# Fitting an antibody to a Bacillus SIS domain

A surface that mixes charged and oily side chains poses a chemical problem: a binder must cover the oily parts without stranding charges away from water. The site on this SIS domain-containing protein from Bacillus is such a mixture, spread over helix, strand and loop.

Target sequence: MLAKFFERTQKKKFISKLKDAATIISKTETVIFIGIGSSGTFAEYGARYFSSLGEFSMYIKDWFMPIHADLKNSITIALSVSGENSITMSHIQKLKEKGSKILSITNNEQSTIAKISDFNISYYVTEEFF

Starting antibody Fv: VH: QVQLQQSGAELVKPGASVKLSCKASGYTFTGYYMHWVKQRPGQGLEWIGEIRPGRGKTNYNQIFEGKATLTVDKSSTTAYLQLSSLTSEDSAVYYCARANKYFPYFEYWGQGTSVTVSS VL: DIVMTQSPSSLTVTAGEKVTMTCKSSQSLFFSLLNKDLLTWYQQIPGQPPKLLIYWASYRYSGVPDRFTGSGSGTDFTLTISSVQAEDLAVYYCQNSSPSLVTFGVGTKLELK

Predicted structure:
Amino acid sequence: MLAKFFERTQKKKFISKLKDAATIISKTETVIFIGIGSSGTFAEYGARYFSSLGEFSMYIKDWFMPIHADLKNSITIALSVSGENSITMSHIQKLKEKGSKILSITNNEQSTIAKISDFNISYYVTEEFF
Amino acid sequence: QVQLQQSGAELVKPGASVKLSCKASGYTFTGYYMHWVKQRPGQGLEWIGEIRPGRGKTNYNQIFEGKATLTVDKSSTTAYLQLSSLTSEDSAVYYCARANKYFPYFEYWGQGTSVTVSS
Amino acid sequence: DIVMTQSPSSLTVTAGEKVTMTCKSSQSLFFSLLNKDLLTWYQQIPGQPPKLLIYWASYRYSGVPDRFTGSGSGTDFTLTISSVQAEDLAVYYCQNSSPSLVTFGVGTKLELK
Repeated sequence: MLAKFFERTQKKKFISKLKDAATIISKTETVIFIGIGSSGTFAEYGARYFSSLGEFSMYIKDWFMPIHADLKNSITIALSVSGENSITMSHIQKLKEKGSKILSITNNEQSTIAKISDFNISYYVTEEFF
Repeated sequence: QVQLQQSGAELVKPGASVKLSCKASGYTFTGYYMHWVKQRPGQGLEWIGEIRPGRGKTNYNQIFEGKATLTVDKSSTTAYLQLSSLTSEDSAVYYCARANKYFPYFEYWGQGTSVTVSS
Repeated sequence: DIVMTQSPSSLTVTAGEKVTMTCKSSQSLFFSLLNKDLLTWYQQIPGQPPKLLIYWASYRYSGVPDRFTGSGSGTDFTLTISSVQAEDLAVYYCQNSSPSLVTFGVGTKLELK
């Protein structure tokens, strides 16, 4: 969920964006989580955690089945470290076609996923390991 | 075309209640908050509150708590403002307004309903 | 609550003049998730409902003439009319358009000589 990202940064801007995101999420009826690989694991945890708090929330696993639902009252939280994952980009486009608004969480606000999102929260990873 | 059609003028006695309507058309009614704004003659705008038609969730300006009640009827795509225990200070024009989806800037306004509380 | 303070309370000008009015909020209106200031301007012609002029501090709404310009950030905002026309006689309201609570300024009345 978002706890990992919160702990990686102490900047006032990042905390402010998290508070703003919480406000936007509170204005929606449905919260959808997506992500691939380790981001998918965090996305699935996020969906279960929000559901345990009483939010109508889901993580989408099966992209084989068509999405027929009208998603105009939903927000999609898209997790992508690089912000360049082409599978996640494809999933975003499918959800946008159904009316969902996209909030992405990436390490770079200039990434492709960040730029196509309605909202973005970016965090910065130190170069020490990378 | 988004349209907000408000009910007609009301002349009411002090202490009574009144229920104003705002018929919405041209958009998905349950997808947007409906807002209500009061304007006394020759005076500024006062935000009353908001309601999300899907769940009926409301949020009120503190000064209108106990005075105003917001409801919706999804089947008729109509929002309602009920005002209770009317006084001369409630004499005003009341507007319904539809906001942008997440941010309450009001792209569409009803024509207003005049309420006159006669003493 | 976020208090919106408009000044001046009224302006009397001749047609063609440039006018500037201000709006100050008691707290920053900056919305970090969008990188926008959530400040809105309305025009209200007597006998009509308010009309949206400017959203997000500086974005002109569709159909609003180019002579209307919104500017400012944080807590300090300005509406400028570059050349006032007769049809601009109105009251102008600023509004905190943050998602949780709506507050209006008391308005600036624009009159022509």

H: and L: mark the antibody's heavy and light chains, each numbered sequentially; unprefixed residues belong to the target. All structures and outcomes here are computed from modelled interfaces, not measured. Each trial is compared with the working design, the best so far.

## Trial 1

Q: Would swapping H:Tyr33 to His and L:Leu34 to Thr outcompete the working design?

A: Plausibly not; they are predicted to be evenly matched. Histidine in CDR-H1 still lies against Lys27 and adds a hydrogen bond to its backbone, while threonine keeps leucine's contact with Phe119. Neither swap is kept.

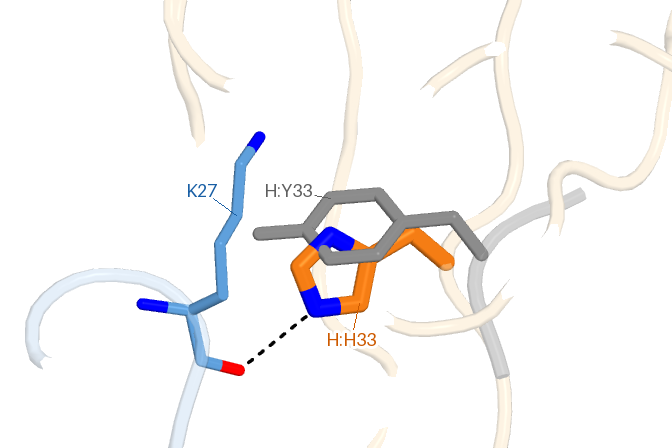
H:Tyr33 to His beside Lys27, with the old side chain gray, the new one orange and target residues blue. Each close-up shows one of several predicted models, with close polar atoms joined by dashes; the discussion ignores those that don't recur across predictions.

## Trial 2

Q: Should L:Ser32 to Tyr, L:Leu33 to Gly and L:Pro99 to Gly be avoided?

A: As a set, yes: predicted binding drops sharply, and the complex cannot be modelled reliably. L:Leu33 in CDR-L1 normally covers Ala21, Phe119 and Ile121, and L:Pro99 in CDR-L3 rests against Thr23. Glycines probably leave those surfaces bare and loosen both loops.

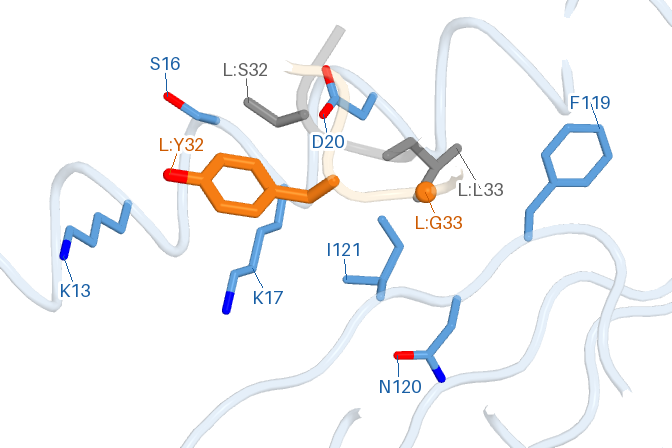
L:Leu33 to Gly and L:Ser32 to Tyr near Ser16, Asp20 and Phe119.

## Trial 3

Q: With H:Thr30 to Ser, H:Gly31 to Ile and L:Leu33 to Arg, would binding stay the same?

A: No, it is predicted to fall steeply, with no dependable binding arrangement. The original heavy-chain residues only graze Asn73, so the likelier cause is a charged arginine in leucine's oily patch.

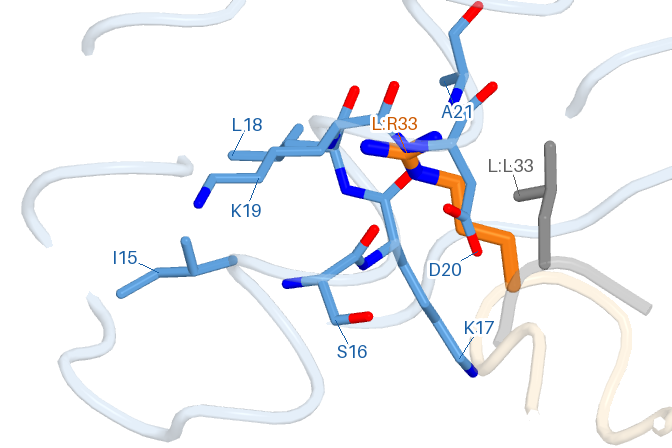
L:Leu33 to Arg near Asp20 and Ala21, with the variant overlaid on the earlier design's pose.

## Trial 4

Q: Would H:Lys57 to Phe and L:Phe31 to Thr disrupt binding?

A: Yes, severely in the prediction, which finds no convincing fit. H:Lys57 only brushes Ser26, whereas L:Phe31 lies across Asp20 and Ile24 on the helix. Threonine may be too small to replace that ring.

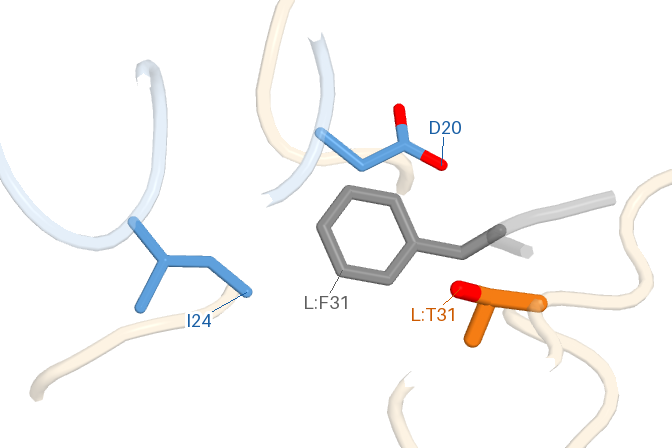
L:Phe31 to Thr beside Asp20 and Ile24.

## Trial 5

Q: Would H:Tyr102 to Gln, L:Ser32 to Tyr and L:Leu34 to Phe be a gain or a loss?

A: Neither, by prediction. Glutamine in CDR-H3 keeps Lys101 but gives up Ile24 and Thr28. L:Tyr32 trades a hydrogen bond to Ser16 for contact with Lys13, and L:Phe34 still meets Phe119. Gains and losses may cancel, and the working design stands.

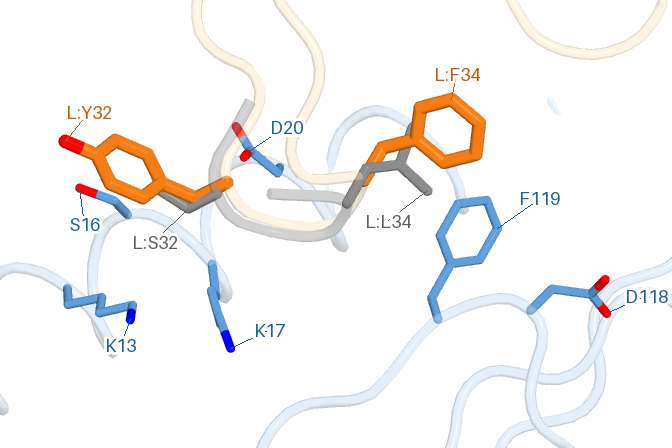
L:Ser32 to Tyr and L:Leu34 to Phe near Lys13, Ser16 and Phe119.

## Trial 6

Q: How is binding affected by H:Gly31 to Leu, H:Tyr102 to Arg and L:Pro99 to Leu?

A: Very negatively in the model, which cannot place the antibody with confidence. Arginine may be repelled by Lys101, which tyrosine touched. Losing proline could also reshape the backbone that hydrogen-bonds to Lys27.

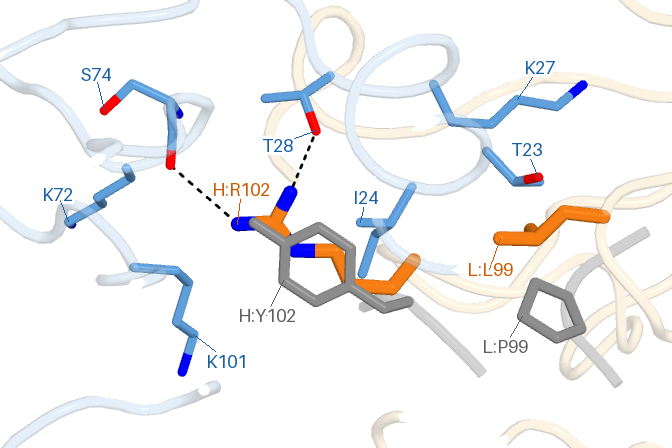
H:Tyr102 to Arg and L:Pro99 to Leu near Thr23, Lys27 and Lys101.

## Trial 7

Q: Would swapping L:Ser32 to Tyr and L:Ser100 to Leu outcompete the working design?

A: Yes, it is predicted to. Leucine reaches Thr23, where serine had no steady partner, plausibly shielding more of the helix from water. Tyrosine loses the Ser16 hydrogen bond but still leans on Ser16 and Lys17. Both swaps carry forward, their separate shares unknown.

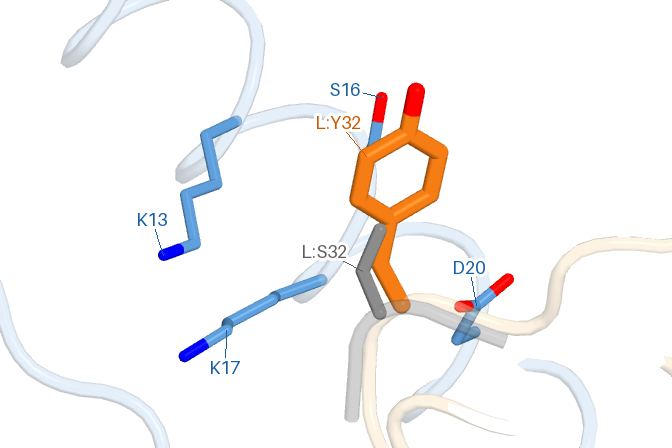
L:Ser32 to Tyr beside Lys13, Ser16, Lys17 and Asp20.

## Trial 8

Q: Should H:Tyr33 to Glu and H:Tyr102 to Asp be avoided?

A: Not necessarily; the pair is predicted to be neutral. H:Glu33 forms a salt bridge with Lys27 and H:Asp102 with Lys101. These may merely repay the lost ring contacts, including that with Ile24. Both tyrosines stay.

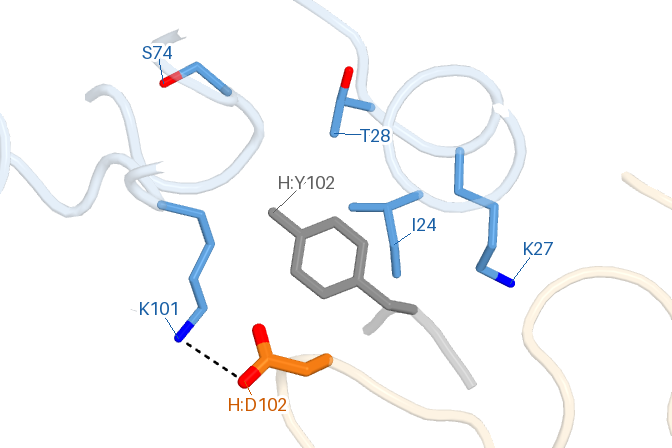
H:Tyr102 to Asp near Ile24 and Lys101.

## Trial 9

Q: With H:Arg52 to Ser and L:Tyr32 to Trp, would binding stay the same?

A: Yes, about the same in the model. Serine in CDR-H2 hydrogen-bonds to Glu29, replacing arginine's bonds to the Ser26 and Thr28 backbone. Tryptophan keeps tyrosine's contacts and adds Lys13. Both positions seem tolerant, but neither swap is adopted.

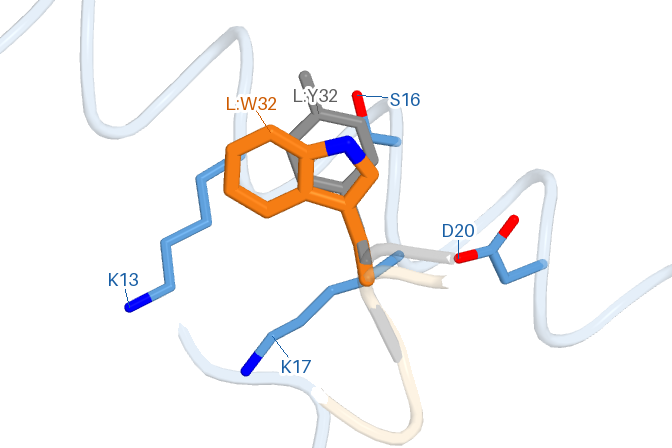
L:Tyr32 to Trp alongside Lys13, Ser16 and Lys17.

## Trial 10

Q: Would H:Lys57 to Ser and L:Phe31 to Asn disrupt binding?

A: Yes, predicted binding weakens. Neither lysine nor serine holds the target steadily here, which points to L:Phe31. Polar asparagine retains Asp20 but abandons oily Ile24, and nearby L:Leu33 loses its backbone hydrogen bond to Asp20.

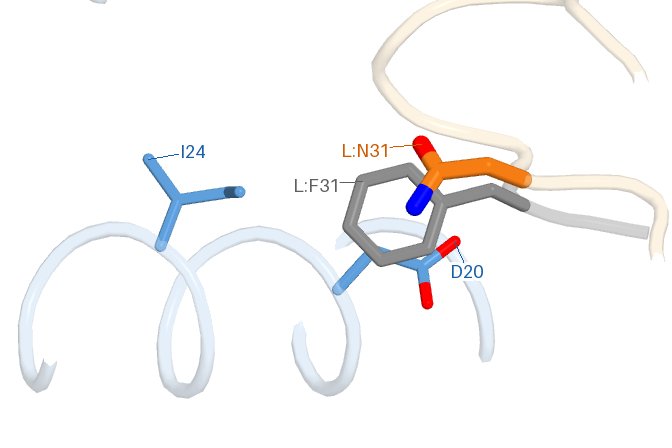
L:Phe31 to Asn beside Asp20 and Ile24.

## Trial 11

Q: Would H:Ala99 to Gly, H:Lys101 to Glu and L:Phe30 to Leu be a gain or a loss?

A: A predicted gain. H:Lys101 hydrogen-bonded to the backbone of Lys72, but brought positive charge to a positive patch. Glutamate forms salt bridges with the target's Lys72 and Lys101. That reversal is the likeliest explanation, since the other positions make no lasting contact, though it is not tested alone. All three swaps are kept.

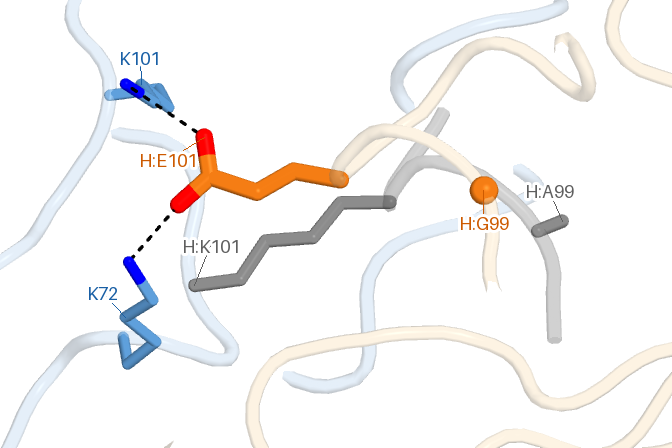
H:Lys101 to Glu and H:Ala99 to Gly near the target's Lys72 and Lys101.

## Trial 12

Q: How is binding affected by H:Gly31 to Glu, H:Pro53 to Gln and L:Leu33 to Asp?

A: Predicted binding suffers badly. H:Glu31 approaches Asp70 and L:Asp33 approaches Asp20, so both probably meet repulsion. Aspartate also loses leucine's hold on Ile121, and H:Glu101 loses its bridge to Lys72. Glutamine finds no steady partner.

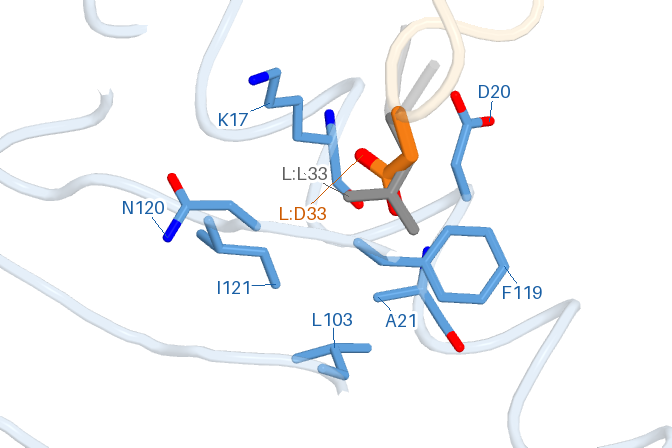
L:Leu33 to Asp among Asp20, Ala21, Phe119 and Ile121.

## Trial 13

Q: Would swapping H:Gly31 to Ala, H:Gly54 to Tyr and H:Pro104 to Gly outcompete the working design?

A: Yes, the model favors it. Where glycines only skimmed the target's loops, alanine now meets Lys72 and tyrosine covers Glu29 and Asn73, probably filling vacant space. H:Arg55 gains a salt bridge with Glu29, while H:Gly104 has no steady contact. The three carry forward together.

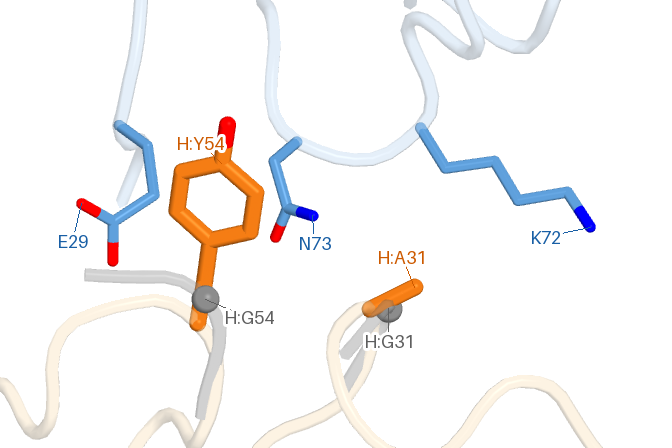
H:Gly54 to Tyr and H:Gly31 to Ala beside Glu29, Lys72 and Asn73.

## Trial 14

Q: Should H:Ala31 to Val, H:Tyr33 to Pro and L:Phe31 to Tyr be avoided?

A: Together, yes: predicted binding drops. Valine still meets Lys72, and L:Tyr31 keeps phenylalanine's contacts while hydrogen-bonding to the Asp20 backbone. Proline is the main suspect, since it lets go of Lys27 and may distort CDR-H1, which loses hydrogen bonds to Lys72 and Asn73.

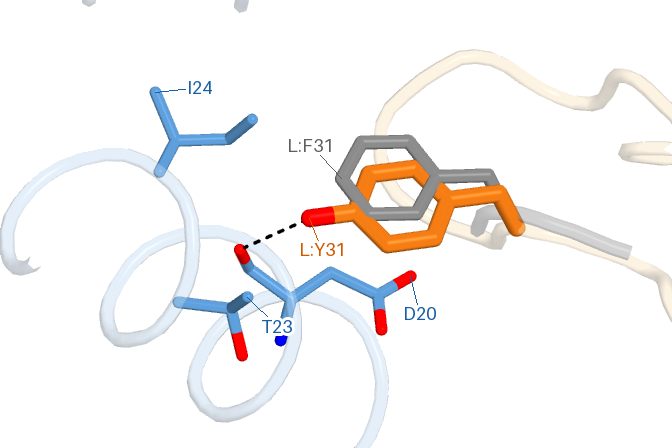
L:Phe31 to Tyr near Asp20, Thr23 and Ile24.

## Trial 15

Q: With H:Ala31 to Tyr, H:Lys57 to Asn and L:Leu33 to Trp, would binding stay the same?

A: No, a large decrease is predicted. H:Tyr31 gains a hydrogen bond to Asp70, but asparagine loses the bonds H:Lys57 now makes to the Ser26 and Thr28 backbone. Tryptophan reaches Ile24, Ile75 and Leu103 while leaving Ile121, so its bulk may fit poorly.

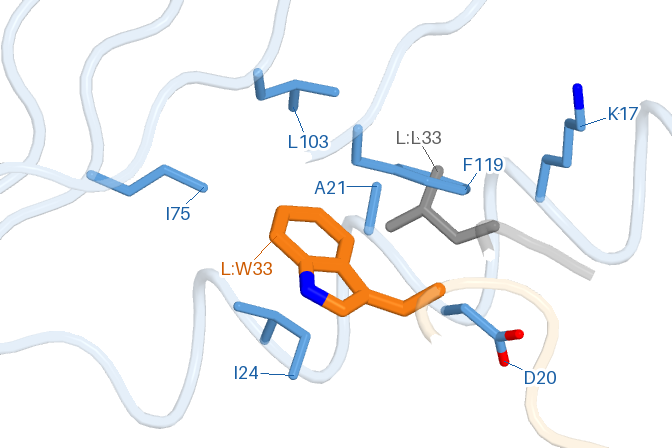
L:Leu33 to Trp among Ala21, Ile24, Ile75, Leu103 and Phe119.

## Trial 16

Q: Would H:Tyr102 to Gln and L:Phe31 to Arg disrupt binding?

A: Yes, heavily in the model. Glutamine loses Lys101 and Phe119, and arginine keeps Asp20 but loses Ile24. The same glutamine was tolerated in trial 5, on an earlier design, so suspicion falls mainly on the missing L:Phe31 ring.

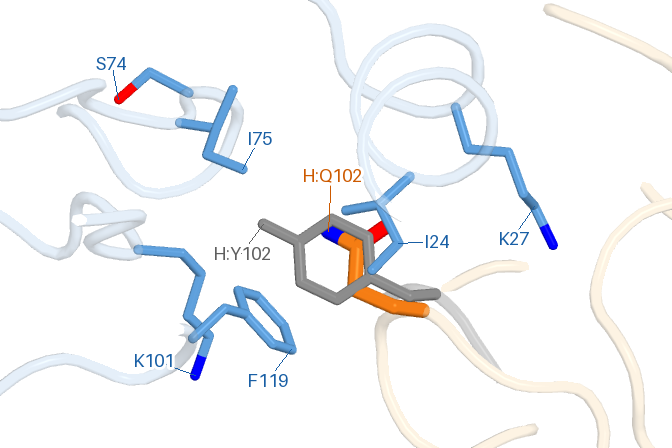
H:Tyr102 to Gln near Ile24, Lys101 and Phe119.

## Trial 17

Q: Would H:Arg52 to Asn, H:Tyr102 to Arg and L:Leu33 to Phe be a gain or a loss?

A: A large predicted loss. Asparagine trades hydrogen bonds to Lys27 and Asn73 for one to Glu29. H:Arg102 loses Lys101 and Phe119, gains Thr28 and brings positive charge near lysines. Phenylalanine keeps leucine's partners and adds Ile24 and Leu103, so the contacts do not fully explain the drop.

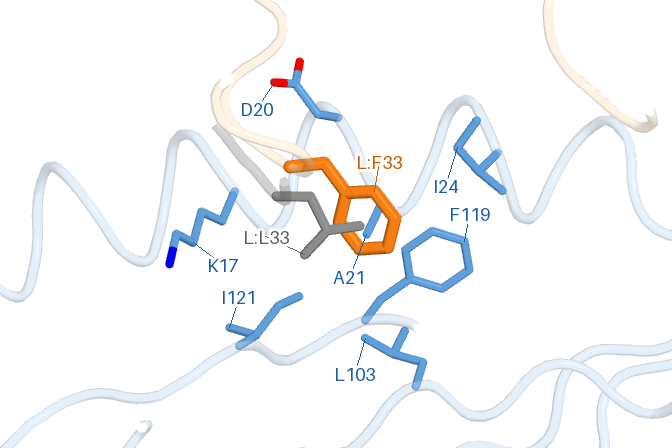
L:Leu33 to Phe among Ala21, Ile24, Leu103, Phe119 and Ile121.

## What this target wants

The best design combines the swaps from trials 7, 11 and 13. It is predicted to bind far better than the start, with a confidently modelled interface.

Final sequence: VH: QVQLQQSGAELVKPGASVKLSCKASGYTFTAYYMHWVKQRPGQGLEWIGEIRPYRGKTNYNQIFEGKATLTVDKSSTTAYLQLSSLTSEDSAVYYCARGNEYFGYFEYWGQGTSVTVSS VL: DIVMTQSPSSLTVTAGEKVTMTCKSSQSLLFYLLNKDLLTWYQQIPGQPPKLLIYWASYRYSGVPDRFTGSGSGTDFTLTISSVQAEDLAVYYCQNSSPLLVTFGVGTKLELK

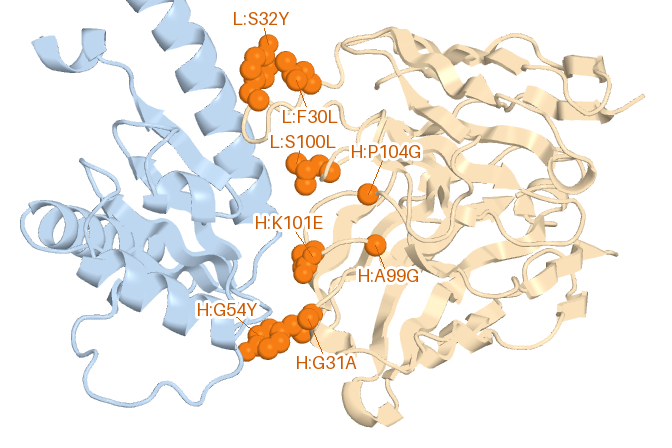
The final complex, with the target pale blue, the binder pale orange and side chains that differ from the start as orange spheres.

The predictions favor an oily light-chain core: L:Leu33 against Ala21, Phe119 and Ile121, and an aromatic ring at L:31 over Ile24. Every trial replacing L:Leu33, L:Phe31 or L:Pro99 fares worse, though always alongside other swaps. L:Tyr32 and L:Leu100 extend coverage of the helix.

On the heavy chain, they favor acids facing lysines, with H:Glu50 at Lys27 and H:Glu101 at Lys101, and H:Arg55 opposite Glu29. Small H:Ala31 and aromatic H:Tyr54 cover the target's loops, while H:Tyr33 and H:Lys57 hydrogen-bond to its backbone.

They argue against glycine, charge or extra bulk at L:33, polar nonaromatic residues at L:31, acid near Asp70, proline at H:33 and arginine at H:102.